The target is Immunity protein 8, from Enterobacterales. Its site combines a strand, a long loop and a helical face, and the binder is a nanobody.

Target sequence: MNIELKGLRSLETEDSLINYWPTDPANFGCWIRAMIGPDDQDGAEAFDMLVCTPGWLQNELASNKALSGKGMIIVEEYDYDEILSYVEKKVIACNDSDWSKAAIKLSRFSFWEYEDYQP

Starting nanobody: QWQLVESGGGLVQAGGSLRLSCTASGFTGPIVIMGWYRQTAGNEREWVAFINIDGRTNYADSVKGRFTISRDNAKNTVYLQMNSLKPEDTAVYYCATRVQSSENPLRSTLYWGQGTPVTVSS

Predicted complex (target, then binder):
């Protein structure tokens, strides 16, 4: 089963990431939502990641003693094309025999909407 | 064939003002973000200001309160009003336009103008 990225948006603006620009591209943290599903079917599920810079992380650590690295994409500067390329490469690497197995692979570097949900 | 036509640069004294413009034409996809980068000799290019299709604006900290970006979507033109200019604003200013692909809405191309020199004398 081949899976594909079907959409990529900012959770900050609720808009396509192609339209997104952070307040400071050298010092930001932005939650993004990747919509991923089988390439031969309609539908997709949400997988969230945090794109951030070292400076942003340093500021967060000033307020918190430790942070989990799960779901982070650490970049020097905001660049939509580089973020898209990174996510697409990660998605292709998660192809598997069925969706359940692919989704488990995806959840290793992202927050899958069904895995991270807390009622 | 696509075009980016820039104007408005030149020499100005510190404290003065300039208005840059950039007109886009001939692109086959939606223009989603327009704006400006600048580059000084011996340094990497830095972003200055961007405006998206909805009119949402972002400014580098070094220009906030002095520069204003605006967009005329009917003309596909972006303007940068530069007030209270400082010698450190001296740079080549590049119009930048992100155009969404008509074939794959996730993909885009960033197009650059030829650059517009701005010199701010002390």
């Amino acid at each position: 089963m081949n899976i594909e990225l079907k959409g990529l948006r900012s959770l900050e603006t609720e808009d396509s990431l192609i339209n997104y620009w952070p307040t400071d591209p050298a010092n930001f943290g932005c939650w993004i939502r990747a919509m991923i599903g089988p390439d031969d079917q309609d539908g997709a599920e949400a997988f969230d990641m945090l794109v951030c810079t070292p400076g942003w992380l340093q500021n967060e650590l000033a307020s918190n003693k430790a942070l989990s690295g799960k779901g982070m994409i650490i970049v020097e500067e905001y660049d939509y094309d580089e973020i898209l390329s990174y996510v697409e490469k990660k998605v292709i690497a998660c192809n598997d025999s069925d969706w359940s197995k692919a989704a488990i692979k995806l959840s290793r570097f992202s927050f899958w909407e069904y895995e991270d949900y807390q009622p | 064939q696509w075009q980016l036509v820039e104007s408005g640069g030149g020499l100005v004294q510190a404290g003065g003002s300039l208005r840059l413009s950039c007109t886009a034409s001939g692109f086959t996809g939606p223009i989603v973000i327009m704006g400006w980068y600048r580059q000084t000799a011996g340094n990497e290019r830095e972003w200055v200001a961007f405006i998206n299709i909805d009119g949402r604006t972002n400014y580098a900290d070094s220009v906030k309160g002095r520069f204003t970006i605006s967009r005329d979507n009917a003309k596909n033109t972006v303007y940068l009003q530069m007030n209270s200019l400082k010698p450190e604003d001296t740079a080549v200013y590049y119009c930048a336009t992100r155009v969404q692909s008509s074939e794959n809405p996730l993909r885009s191309t960033l197009y650059w103008g030829q650059g517009t020199p701005v010199t701010v004398s002390s």

On the target, the strand contributes L5 to L8, the loop much of T13 to P25, and the helical face Y80, D81, L84 and E88. Numbering runs sequentially along each chain, with no antibody scheme. All structures and binding changes here are computed predictions, not measurements. Each candidate is built on the best design so far, the baseline, and compared with it.

Binder F50 rests against target W21, while binder L106 nestles among target L5, G7, L8 and L84. Would F to Y at position 50 with L to Y at position 106 make the complex more or less stable? Far less stable, by prediction. No reliable binding arrangement emerges, so neither tyrosine can be singled out.

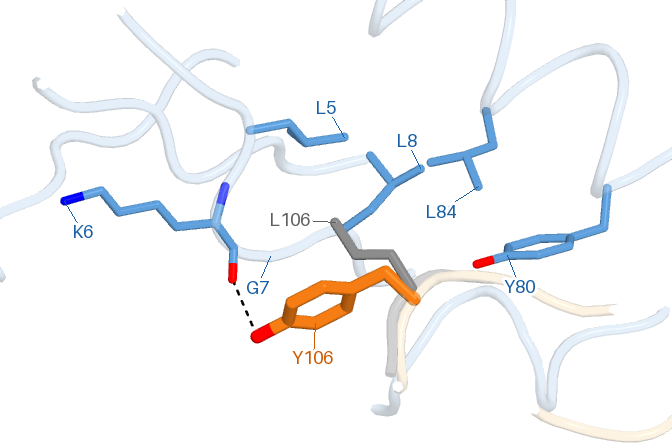
L to Y at position 106, with the old side chain gray, the new one orange, and target residues including L5, L8 and L84 blue. Here and below, any dashes link polar atoms that lie close in one sampled model; the description keeps to bonds found in a majority of the models.

Binder I33 touches target N19, and binder S102 has no steady partner. What is the effect of I to P at position 33 with S to P at position 102? Strongly negative in the prediction, which cannot place the nanobody with confidence. Proline restricts the backbone, so either replacement might distort its loop.

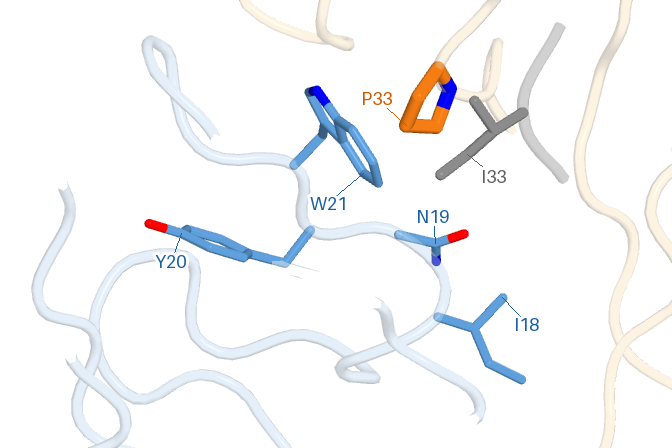
I to P at position 33, near target N19 and W21.

Binder N58 touches target W21 and hydrogen-bonds to the backbone of target P22, while binder Q100 meets target I18. Does binding survive N to Y at position 58 with Q to P at position 100 intact? No, it is predicted to weaken. Both positions keep their packing and binder R98 reaches target Y80, but the P22 bond disappears. That loss or a stiffer CDR3 could be responsible.

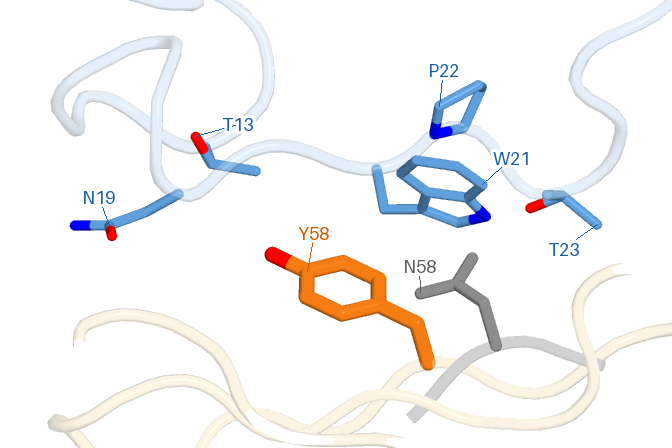
N to Y at position 58, near target W21 and P22.

Binder N52 only grazes target N19. How does N to E at position 52 rate alongside N to Y at position 58, the neighbor of target W21 and P22? Very harmful, the prediction suggests. With no dependable structure, contacts cannot explain it, though extra negative charge may suit this acidic loop poorly.

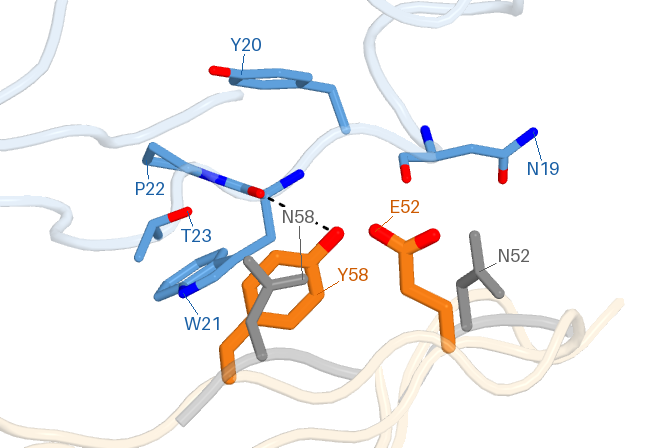
N to E at position 52 and N to Y at position 58, along target N19 to T23.

Does N to T at position 58 alone, beside the same target W21 and P22, improve, impair or maintain binding? It likely maintains predicted binding. Threonine touches target W21 and T23, perhaps offsetting the lost P22 bond and binder W47's lost contact with W21. The baseline stays.

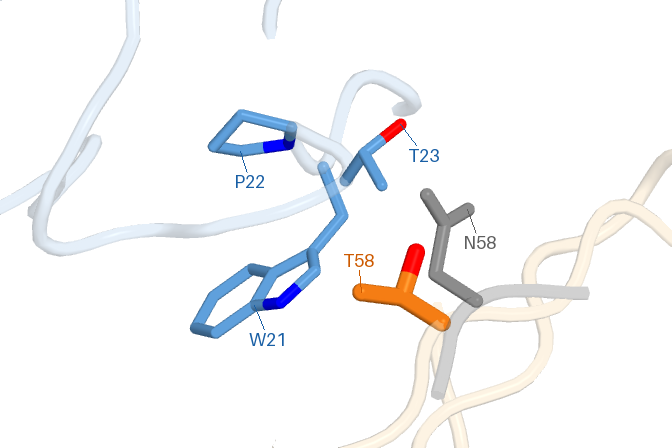
N to T at position 58, with target W21, P22 and T23.

Does F to H at position 50, against target W21, with L to N at position 106, among the target's leucines, make a weaker binder? Yes, a far weaker one is predicted. No trustworthy complex forms in the model, leaving the cause open.

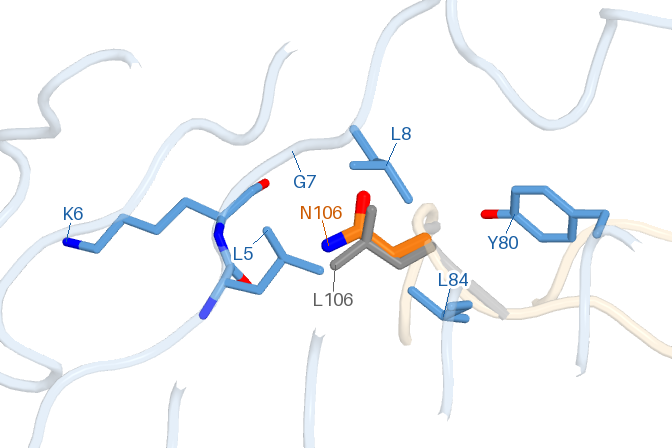
L to N at position 106, near target L5, L8 and L84.

At those same two contacts, would F to V at position 50 with L to N at position 106 make the complex more or less stable? More stable, as modelled, and this becomes the baseline. Binder V50 still touches target W21. Binder N106 hydrogen-bonds to the backbone of target L5 and keeps contact with target Y80 and L84, while binder V32 and R98 gain target I18 and Y80, respectively. Only position 50 differs from the previous candidate, so valine suits it much better than histidine, possibly by being compact and nonpolar.

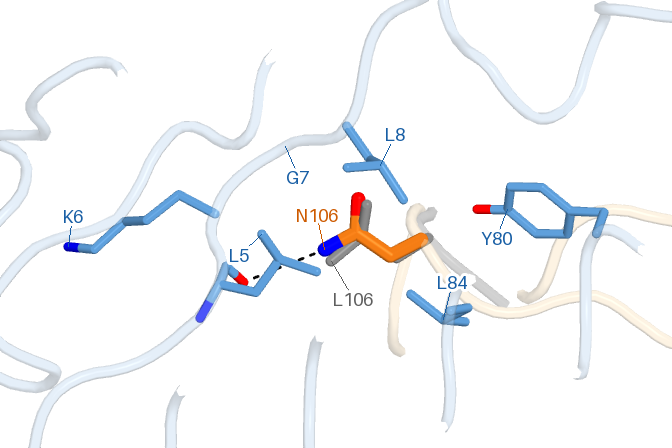
L to N at position 106, with target L5, Y80 and L84.

What is the effect of N to L at position 106, removing the side chain that bonds to target L5? Positive for predicted binding, and it is carried forward. Leucine again contacts target L5, G7, L8 and L84, with its backbone bonded to target Y80. Covering this greasy patch seems worth more than one polar bond. The baseline now differs from the start only by V50, isolating that replacement's benefit.

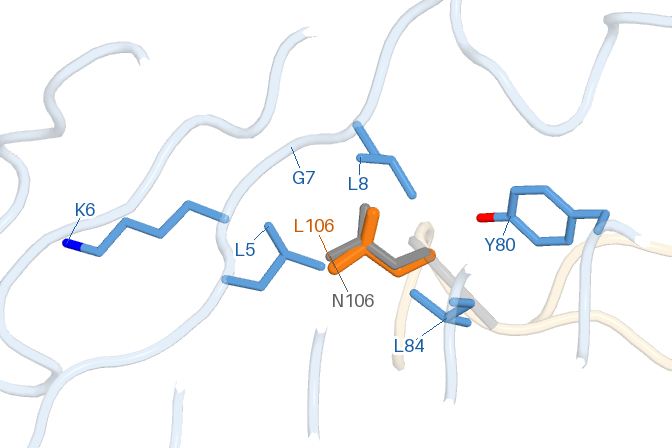
N to L at position 106, among target L5, G7, L8 and L84.

Binder S108 touches target I18 and hydrogen-bonds to target D81. Does binding survive S to Y at position 108 intact? No, modelled binding weakens. Tyrosine keeps both interactions and adds packing against target Y80 and D81, but binder R98 loses its salt bridge to D81, and binder V32 and Q100 leave I18. The ring probably crowds its neighbors.

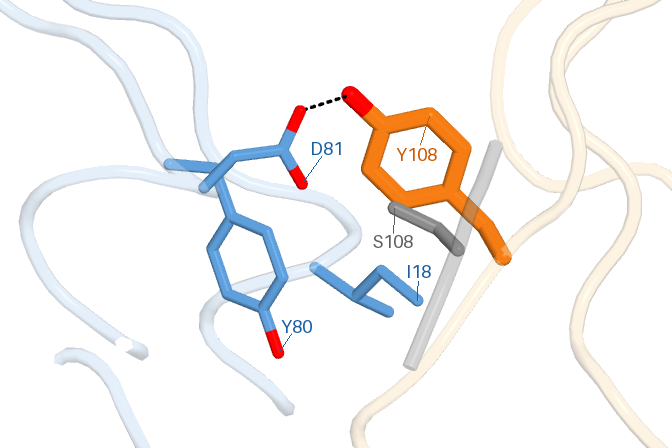
S to Y at position 108, with target I18, Y80 and D81.

Binder R98 and S108 both engage target D81. How does R to G at position 98 with S to G at position 108 rate? Most likely very harmful to computed binding, with no convincing docking left. Glycines remove both side chains and may also loosen CDR3.

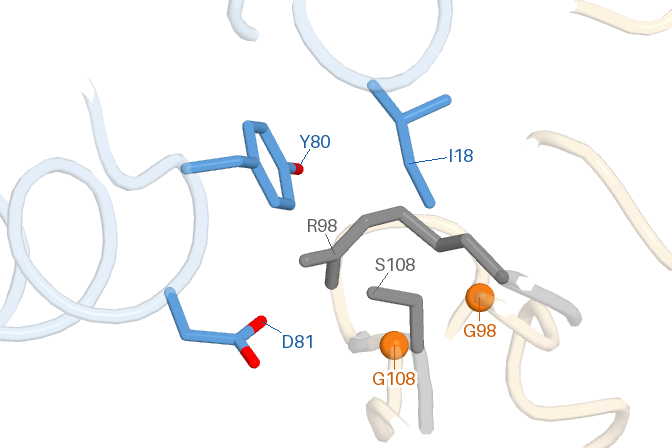
R to G at position 98 and S to G at position 108, near target I18, Y80 and D81.

In the present baseline, binder N58 leans on target W21. Does N to T at position 58 now improve, impair or maintain binding? It is expected to maintain it. Threonine adds target T23, and binder R98 and L106 pick up target Y80 and K6, respectively. The extra contacts bring no clear gain, so N58 stays.

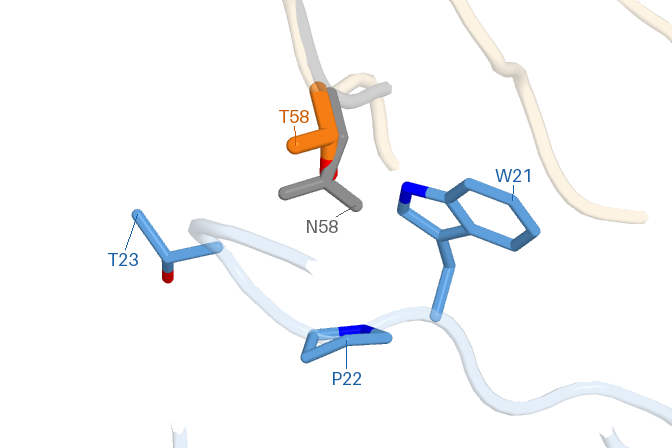
N to T at position 58, beside target W21 and T23.

Binder R107 forms a salt bridge with target E88, next to binder S108's bond with target D81. Does R to H at position 107 with S to N at position 108 make a weaker binder? Yes, much weaker, by prediction. Binder N108 keeps the D81 bond and adds target Y80, but binder H107 offers E88 only a hydrogen bond, and binder N52 loses its bond to the backbone of target N19. Losing the positive charge is one plausible cause.

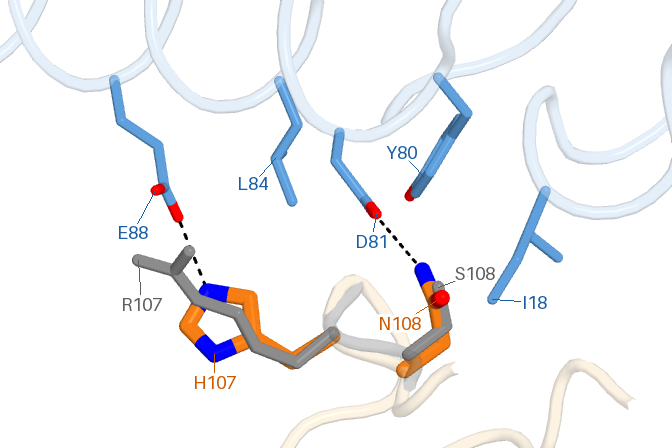
R to H at position 107 and S to N at position 108, near target D81 and E88.

Facing the same target E88 and D81, would R to H at position 107 with S to I at position 108 make the complex more or less stable? Far less stable, as computed. Histidine scarcely reaches E88, and isoleucine packs against target I18 and Y80 without bonding to D81. Binder R98's salt bridge also goes, suggesting that both helical acids are left poorly paired.

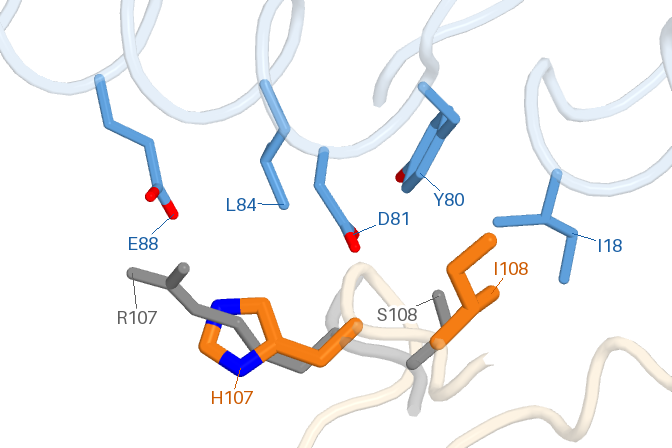
R to H at position 107 and S to I at position 108, near target I18, D81 and E88.

Binder I33 sits against target N19, while binder R56 just brushes target D15 and N19. What is the effect of I to Y at position 33 with R to E at position 56? Strongly negative in the model. Tyrosine contacts target W21 instead, glutamate finds no steady partner, and binder N52's bond to N19 is lost, although binder V32 now touches N19. Bulk at 33 or repulsion from D15 could explain it.

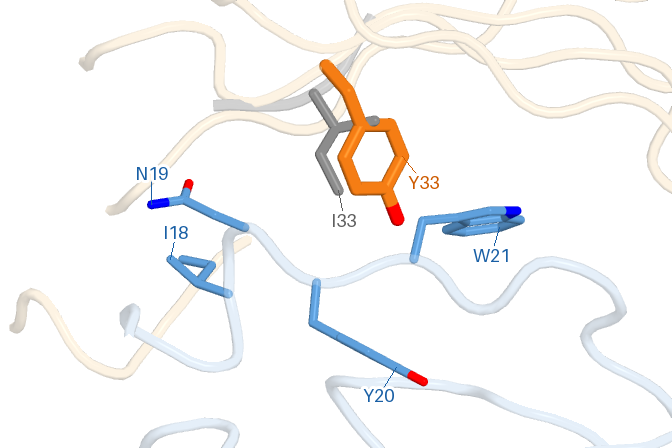
I to Y at position 33, near target N19 and W21.

Binder I31 has no lasting contact, and binder V32 touches target I18. Does binding survive I to V at position 31 with V to L at position 32 intact? Yes, it is predicted to improve, and both join the baseline. Binder L32 spans target I18 and N19, while binder R98 gains I18 and binder L106 gains target K6. Binder S108 loses its bond to target D81. Leucine's longer reach is a plausible reason, though V31, still without a partner, may help indirectly.

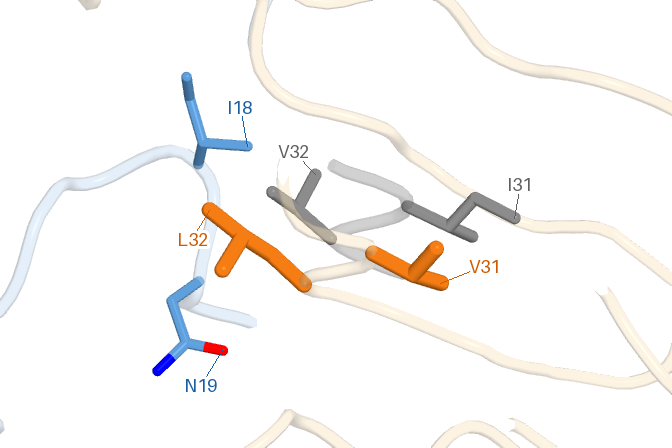
I to V at position 31 and V to L at position 32, with target I18 and N19.

Binder V50 lies against target W21. How does V to F at position 50 rate? Harmful, most likely, to predicted binding. Phenylalanine still touches W21, but binder I53, R98 and L106 lose contacts with target N19, I18 and K6, respectively. The smaller valine may let the whole interface settle closer.

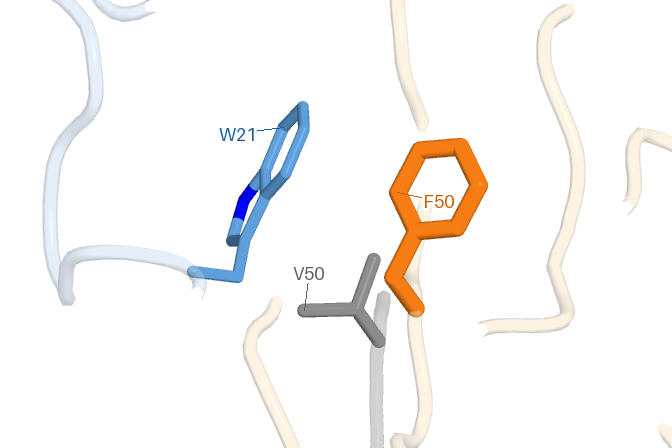
V to F at position 50, beside target W21.

The best design therefore carries V31, L32 and V50, and is predicted to bind far better than the start, with a confidently modelled interface.

Final nanobody: QWQLVESGGGLVQAGGSLRLSCTASGFTGPVLIMGWYRQTAGNEREWVAVINIDGRTNYADSVKGRFTISRDNAKNTVYLQMNSLKPEDTAVYYCATRVQSSENPLRSTLYWGQGTPVTVSS

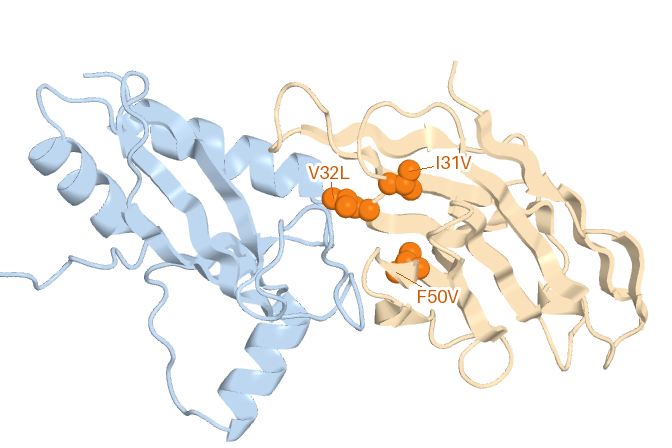
The whole final complex, with the target pale blue, the binder pale orange and side chains that differ from the start as orange spheres.

For this target, the predictions favor well-sized nonpolar side chains: a compact valine at binder position 50 alongside W47 against target W21, leucine at 106 in the target's leucine patch, and leucine at 32, tested only with V31, over target I18 and N19. They also favor keeping binder arginines 56, 98 and 107 opposite target D15, D81 and E88, a small serine at 108, and binder I33 and N52 around target N19. Position 58 accepts asparagine or threonine.

They disfavor rings at binder position 50 and bulk at 108. On the less direct evidence of paired replacements, they also argue against the tested prolines and glycines in the binding loops, added acids facing the target's acidic loop, and giving up the salt bridges to its helix.